Nanobody substitutions against a BFN domain-containing protein

The target was a BFN domain-containing protein from the Bacteroidota/Chlorobiota group.

Target sequence: MKKKRLEIVGMSYSQSQTGAYALILGSPGEKRRLPIIIGGAEAQSIAMELEKMKPARPLTHDLFKSLADHFMISVKEVLINKFEEGIFFSVLLCEHLGEITEIDSRTSDAVAIALRFNCPIFVDEAILEEAGIVMEDEPIGEDPEADIELPKTRKSKSQYADFTEAQLNEMLKVAIEKENYEEASHLRDELSKRNLE

Starting nanobody, numbered sequentially along the chain: QVQLQESGGGLVQPGGSLRLSCAASGSTIGGNPVGWYRQAPGKQREPVAISFDGGVNGYAEPVKGRFTISRDNAQNKVYLQMNSLKPEDTAVYYCWLKRLSRVGKSWGQGTQVTVSS

In silico complex, binder last:
């Protein structure tokens, strides 16, 4: 298994009907980007840390960090290790008293946690090959505070476009089984749009 | 083009209060992160506060507990209530807006805040 280090390239606040947010990951010298759809709460958590801000009350990921620190648990890295039906899965490699444990995590949470622990984020290269998109050539990490407009991302236009009706129905069933009713609503809306034609 | 115009700065004694206002035009603040940065003479700009739509706010450590950010999406305005001001808060304060599909922020021209006896 070959893994590649990623960094946060940016985060796009979508104007989709659902208010979805896109987290864009990439690495120096790599033209492909890994676009990850995340919820508003995870987006706020990530942006808060990127902007070096503290909320009035701890967010969930701040609480996780405090709990881990109190019990001398460190997160050594995040690995995005599975992409299945449009969903990214990650593991946290945690250390406590010299013991390594892998903990399953949504990738949005894993990134928010990685920022607080200042640990590296990796992806299985096969996943980058499968889910990565090529974006316009722009050097990663050379633009610390410039007010520069990013190239248009392809993800907001094609979130569901590459899935068949059968695939969307399966995603809907899974979303309901997992009680992800926000995603289920989005999927029903997309299916409804297709049936009107 | 997005335009941001700050107001409400001025001279205030230590321990005093000021309320900054930022009016946006050319883009809505609704749905977008908005906030404040400041720059003291000879220093780099530093974050002050951020507001997300939906009521979640964040503050830089030196101002937490003393400053309160708020927004009015209907009037397209952002506010910063600054209480218990200290001389260290003396700076030009800049409003900012992060628009969709942009890496950077749109900035205002700034308003001077001076905390001095």
């Amino acid at each position: 298994m070959k893994k590649k280090r990623l960094e946060i390239v940016g985060m796009s606040y979508s104007q989709s009907q659902t208010g979805a947010y896109a987290l864009i990951l990439g690495s120096p010298g790599e033209k492909r980007r890994l676009p990850i759809i995340i919820g508003g709460a995870e987006a706020q958590s990530i942006a808060m840390e990127l902007e070096k801000m503290k909320p009035a009350r701890p967010l969930t990921h701040d609480l996780f960090k405090s709990l881990a620190d109190h019990f001398m648990i460190s997160v050594k890295e995040v690995l995005i290790n599975k992409f299945e039906e449009g969903i990214f899965f990650s593991v946290l490699l945690c250390e406590h008293l010299g013991e390594i444990t892998e903990i399953d995590s949504r990738t949005s949470d894993a990134v928010a946690i990685a920022l607080r622990f200042n640990c590296p984020i990796f992806v299985d290269e096969a996943i980058l090959e499968e889910a990565g998109i090529v974006m316009e050539d722009e050097p990663i990490g050379e633009d610390p505070e410039a007010d520069i407009e990013l190239p248009k991302t392809r993800k907001s236009k094609s979130q569901y476009a590459d899935f068949t009706e059968a695939q969307l129905n399966e995603m809907l069933k899974v979303a309901i089984e997992k009680e992800n009713y926000e995603e289920a609503s989005h999927l029903r809306d997309e299916l409804s749009k297709r049936n009107l034609e | 083009q997005v335009q941001l115009q700050e107001s409400g700065g001025g001279l205030v004694q230590p321990g005093g209060s000021l309320r900054l206002s930022c009016a946006a035009s050319g883009s809505t603040i609704g749905g977008n992160p908005v906030g404040w940065y400041r720059q003291a003479p000879g220093k780099q700009r530093e974050p002050v506060a951020i507001s997300f739509d939906g009521g979640v706010n964040g503050y830089a450590e030196p101002v937490k507990g003393r400053f309160t950010i708020s927004r009015d999406n209907a009037q397209n305005k952002v506010y910063l209530q600054m209480n218990s001001l200290k001389p260290e808060d003396t700076a030009v304060y800049y409003c900012w807006l992060k628009r969709l599909s942009r890496v950077g922020k749109s900035w205002g021209q700034g308003t001077q805040v001076t905390v001095s006896s």

All structures and effects described here came from computer prediction, and no binding was measured.

The first variant combined Phe52→Gln in CDR2 with Arg102→His in CDR3. Phe52 had rested against the target's helical Gln44, Ala47 and Met48, while Arg102 formed a salt bridge with target Asp147. The modelled interface deteriorated, and the starting design remained the parent sequence. No reliable pose emerged, perhaps because glutamine covers a nonpolar patch poorly and histidine is usually uncharged.

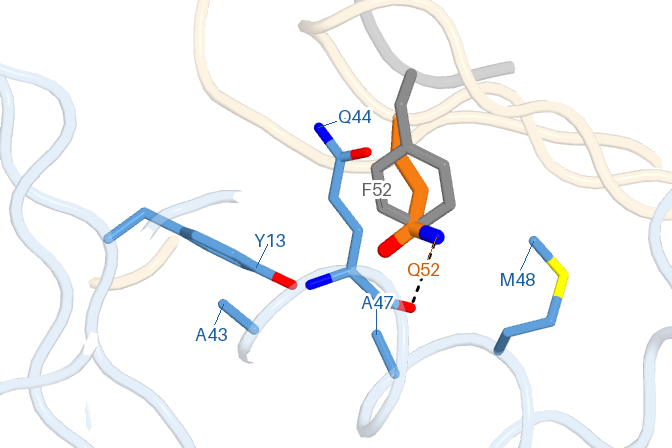
Phe52→Gln near target Gln44, Ala47 and Met48, with the old side chain gray, the new one orange and target residues blue. Throughout, dashed lines are the polar contacts of just the one model drawn; only those that persist from model to model count as bonds in the text.

Phe52→Pro came with Gly104→Leu, which replaced a CDR3 glycine that shared a backbone hydrogen bond with target Ile148. This pair was expected to hurt and was dropped. The binder's placement was uncertain. Proline may have disturbed the CDR2 backbone, or leucine may have restricted a conformation that glycine allowed.

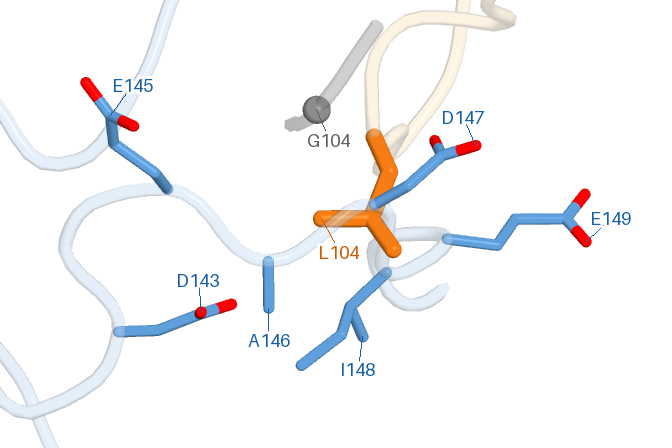
Gly104→Leu, overlaid on the parent pose, near target Asp147, Ile148 and Glu149.

Leu100→Phe and Val103→Arg both altered CDR3. Leu100 had touched the target loop at Tyr13, Ser14 and Gln15, while Val103 bonded backbone to backbone with target Ile148 and leaned on Leu150. The modelled interface improved, making this the parent sequence. Phe100 lay against target Ser12 and Tyr13, and Arg103 hydrogen-bonded to the backbone of Glu138 and Pro139 while packing against Ile148. A broad ring and a long hydrogen-bond donor plausibly suited these loops, though their contributions could not be separated.

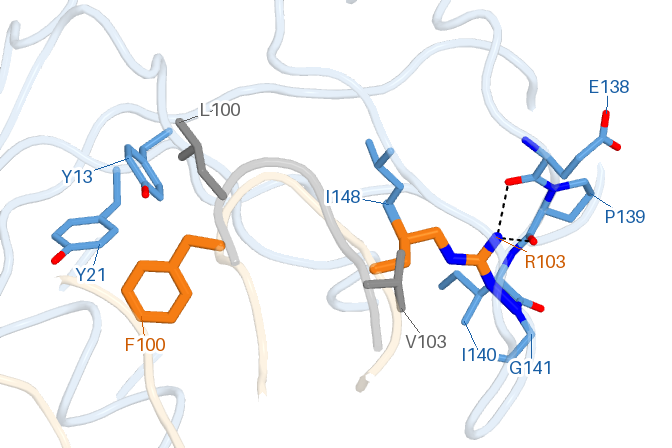
Val103→Arg and Leu100→Phe with target Tyr13, Glu138, Pro139 and Ile148.

Ile50→Thr shortened a CDR2 side chain lying on target Glu51 and Met53, and Ser101→Pro replaced a CDR3 residue that only brushed target residues 148 to 150. The modelled interface deteriorated sharply, so neither was kept. There was no trustworthy pose, but threonine offers methionine less nonpolar surface, and proline removes a backbone hydrogen-bond donor.

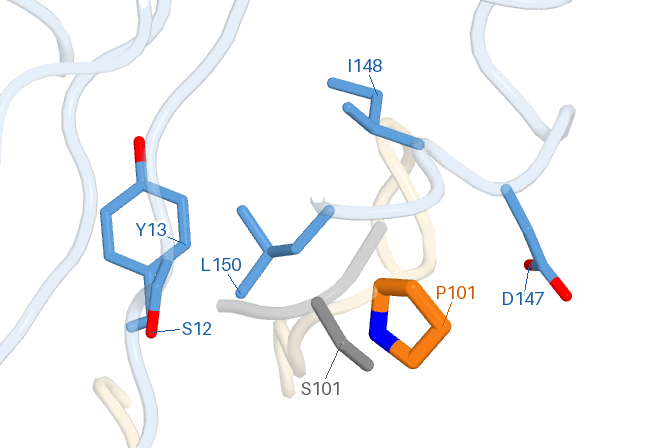
Ser101→Pro near target Ser12, Tyr13, Ile148 and Leu150.

Phe100→Ile removed the ring beside target Ser12 and Tyr13, while Gly104→Ser changed a residue that now just grazed target Pro144 and Ala146. Together they were expected to hurt, and the parent sequence stood. Ile100 touched Tyr13 and made a backbone hydrogen bond with it, but no longer packed on Ser12, and Ser104 stayed peripheral. The new bond may not have compensated for the lost ring.

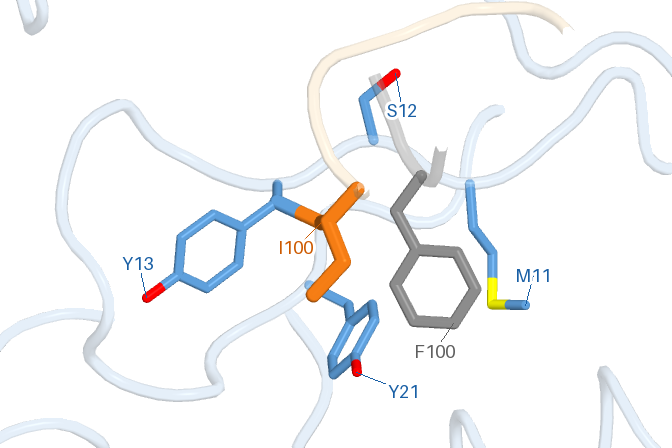
Phe100→Ile beside target Met11, Ser12 and Tyr13.

Another variant paired Tyr59→Met, at a CDR2 position bonded through its backbone to target Lys54, with Phe100→Tyr at the Ser12 and Tyr13 contact. It was set aside because the modelled interface deteriorated. Met59 preserved the backbone bond, and Tyr100 met target Tyr13, Ser14 and Leu150. The contacts did not clearly explain the decline, although packing on Ser12 was again lost.

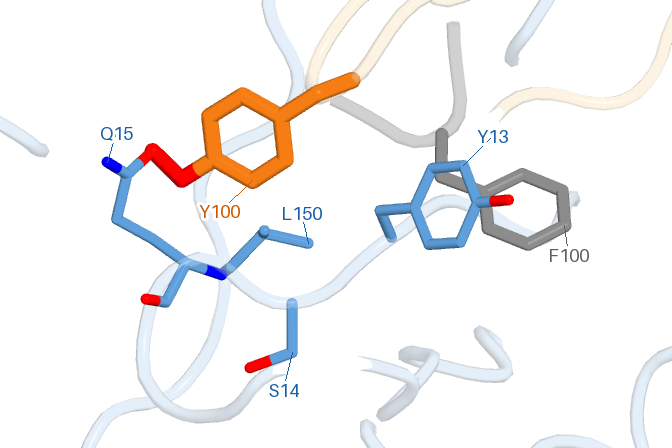
Phe100→Tyr, with the parent overlaid on the new pose, near target Tyr13, Ser14 and Leu150.

Ile50→Tyr put a large ring where isoleucine met target Glu51 and Met53, and Arg102→Glu reversed the charge facing target Asp147. The pair was expected to hurt badly and was discarded. With no dependable pose, crowding at position 50 and repulsion from the acidic target loop were both possible causes.

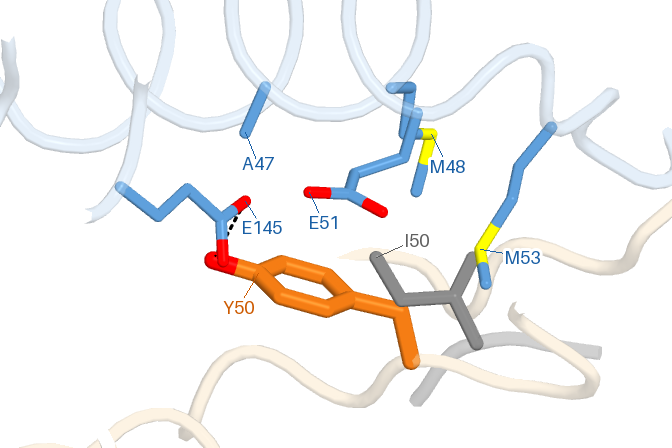
Ile50→Tyr near target Met48, Glu51 and Met53.

Phe100→Leu restored the original residue opposite target Ser12 and Tyr13, alongside Arg103→Lys at the position bonded to the backbone of target Glu138 and Pro139. The modelled interface deteriorated, leaving the parent sequence in place. Leu100 touched target Ser12 and Gln15, while Lys103 formed a salt bridge with Glu138 and reached Ile140. That charge pair apparently did not make up for losing the Tyr13 packing and arginine's backbone bonds.

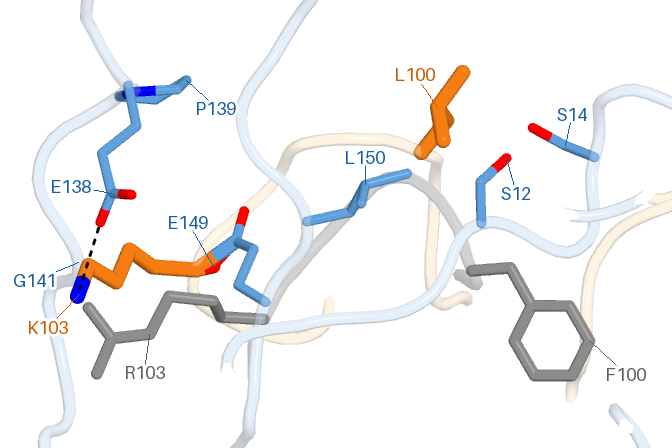
Arg103→Lys and Phe100→Leu with target Ser12, Ser14, Glu138 and Pro139.

Phe100→Met placed a flexible chain at the target's Ser12 and Tyr13, and Ser101→Ala removed a hydroxyl from a residue with only faint contacts. These were expected to hurt and went no further. The pose was unresolved, so loss of the rigid ring was only a tentative explanation.

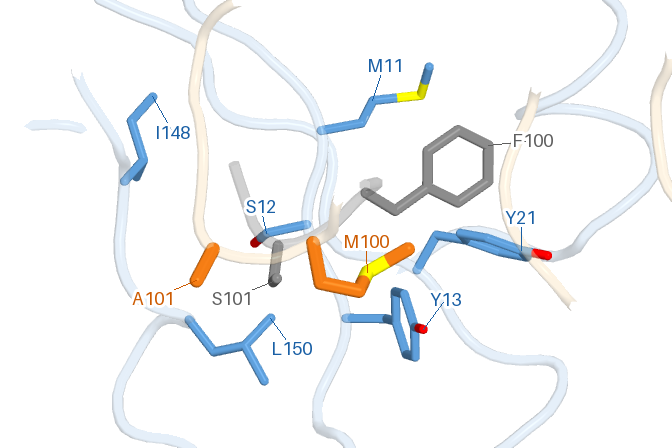
Phe100→Met and Ser101→Ala, overlaid on the parent pose, near target Ser12, Tyr13 and Ile148.

Phe52→Leu reduced the side chain covering target Gln44, Ala47 and Met48, while Arg103→Met removed the group that bonded to target Glu138 and Pro139. A steep deterioration of the modelled interface ruled this variant out. No convincing pose remained. Leucine may have been too small for the helical patch, and methionine's side chain cannot donate hydrogen bonds as arginine's does.

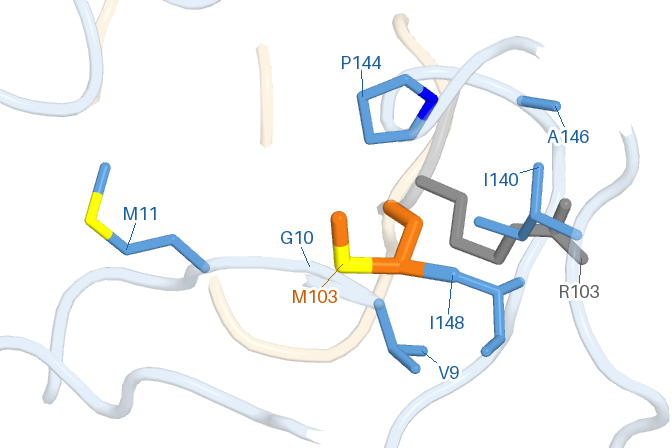
Arg103→Met near target Val9, Ile140 and Ile148.

Ser101→His enlarged the residue skimming target Ile148 to Leu150, and Arg103→Lys again changed the partner of target Glu138 and Pro139. The combination was expected to hurt and was not retained. His101 made only glancing contacts, and Lys103 merely grazed target Asp137. Both lysine variants lacked arginine's backbone bonds, suggesting that positive charge alone was insufficient.

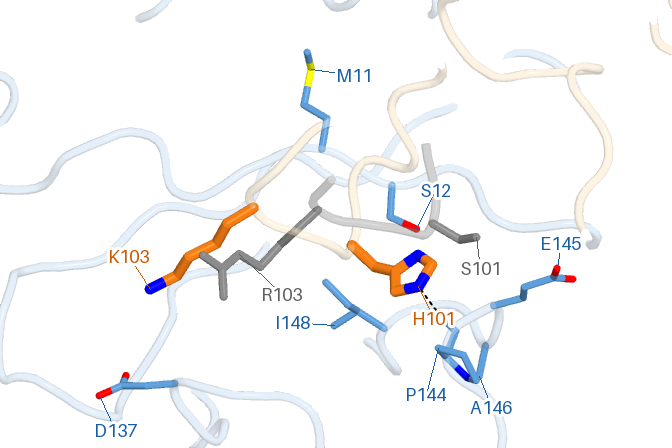
Arg103→Lys and Ser101→His with target Ser12, Asp137, Ala146 and Ile148.

Ile50→Ser and Phe52→Asn made both CDR2 side chains small and polar, where they had covered target Gln44, Ala47, Met48, Glu51 and Met53. The modelled interface deteriorated severely, and the parent sequence was unchanged. The binder had no well-defined placement, probably because much of its hydrophobic surface there was gone.

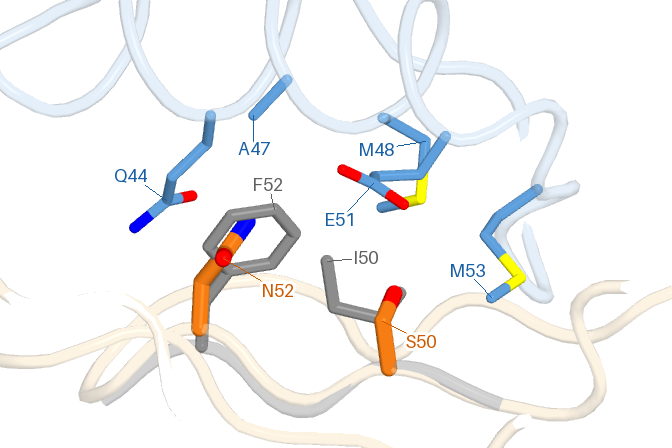
Phe52→Asn and Ile50→Ser, overlaid on the parent pose, near target Ala47, Met48 and Met53.

Ile50→Arg introduced a charge beside target Glu51 and Met53, and Phe100→Val shrank the residue on target Ser12 and Tyr13. This pairing was expected to hurt, so it was dropped. In a shifted pose, Arg50 still touched Met53 and formed salt bridges with target Glu51 and Glu145, while Val100 packed only on Tyr13. The binder's Val56 and Lys64 gained contacts, but Arg102 lost its salt bridge to target Asp147. That loss and the smaller residue at 100 may have outweighed the gains.

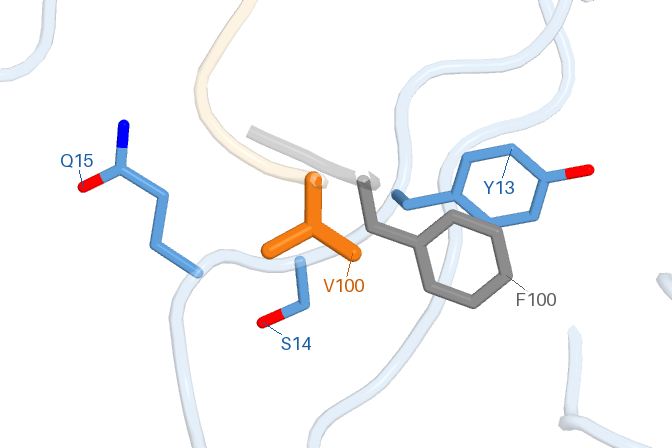
Phe100→Val, with the parent overlaid on the new pose, near target Tyr13, Ser14 and Gln15.

Gly58→Asn added a CDR2 side chain where glycine lay in light contact with target Met48 and Met53 to Pro55. With it came Arg103→Ser, at the contact with target Glu138 and Pro139. The expected harm was large, and both were abandoned. No pose could be trusted, but position 58 may have had little room, and serine probably lacked arginine's reach.

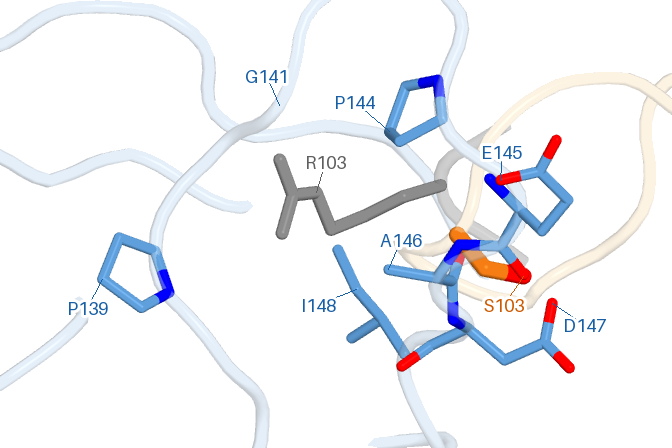
Arg103→Ser, overlaid on the parent pose, near target Pro139, Gly141 and Ile148.

Asn32→Ser changed a CDR1 residue at the fringe of target Tyr13, and Gly58→Arg put a long side chain near target Met48 and Lys54. The modelled interface deteriorated greatly, and the parent sequence stayed. Again the placement was unreliable. As with asparagine, added bulk at 58 may have obstructed the close approach of CDR2.

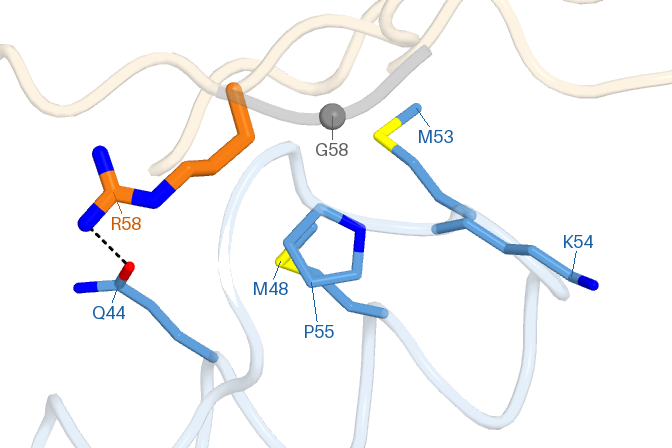
Gly58→Arg near target Met48, Met53, Lys54 and Pro55.

Asn32→Tyr and Pro33→Leu both altered CDR1, where Asn32 scarcely met target Tyr13 and Pro33 no longer had a consistent contact. They were expected to help greatly, and this became the parent sequence. Tyr32 packed against target Ser14, and Leu33 against Tyr13 and Glu51. The pose shifted, bringing Ile50 onto target Met48 and Phe52 off it, onto Tyr21 and Ala43. Val56 lost its packing on target Gln44, and Lys105 its salt bridge to Glu51. The larger side chains probably filled unused space between the target's loop and helix, though neither was tested alone.

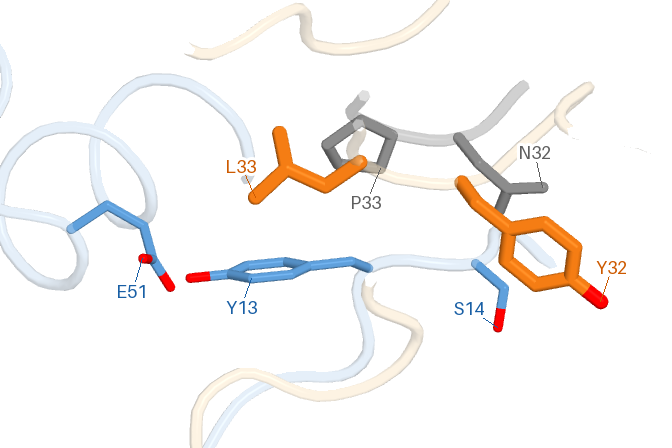
Asn32→Tyr and Pro33→Leu with target Tyr13, Ser14 and Glu51.

The best design overall carried Asn32→Tyr, Pro33→Leu, Leu100→Phe and Val103→Arg. Its modelled interface was much improved over the start, although confidence in it was only moderate.

Final sequence: QVQLQESGGGLVQPGGSLRLSCAASGSTIGGYLVGWYRQAPGKQREPVAISFDGGVNGYAEPVKGRFTISRDNAQNKVYLQMNSLKPEDTAVYYCWLKRFSRRGKSWGQGTQVTVSS

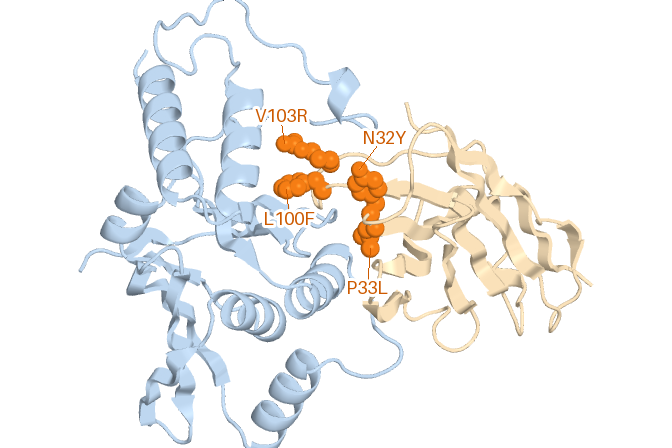
The final complex, with the target pale blue, the binder pale orange and side chains differing from the start as orange spheres.

Because every substitution came paired, the preferences at individual positions were inferences. The predictions favored large, mostly nonpolar side chains at binder positions 32 and 33, against target Tyr13, Ser14 and Glu51. They also favored hydrophobic Ile50 and aromatic Phe52 over the helical patch around Ala47 and Met48 and nearby Met53, with glycine at 58. Hydrogen bonds from the binder's Val56, Tyr59 and Lys64 to target Gln44, Lys54 and Pro55 supported that side.

In CDR3, the predictions favored phenylalanine at 100 and arginine at 103, which ended up against target Gly10 to Ser12 and Ile140, respectively. Binder Arg99, Ser101 and Arg102 hydrogen-bonded to the target backbone at Tyr13, Met11 and Val9, and Lys98 supplied a positive charge for target Glu51. The choices to avoid, on this computed evidence, were small polar residues at 50 or 52, bulk at 58, proline at 52 or 101, an acid at 102, and giving up the ring at 100 or the arginine at 103.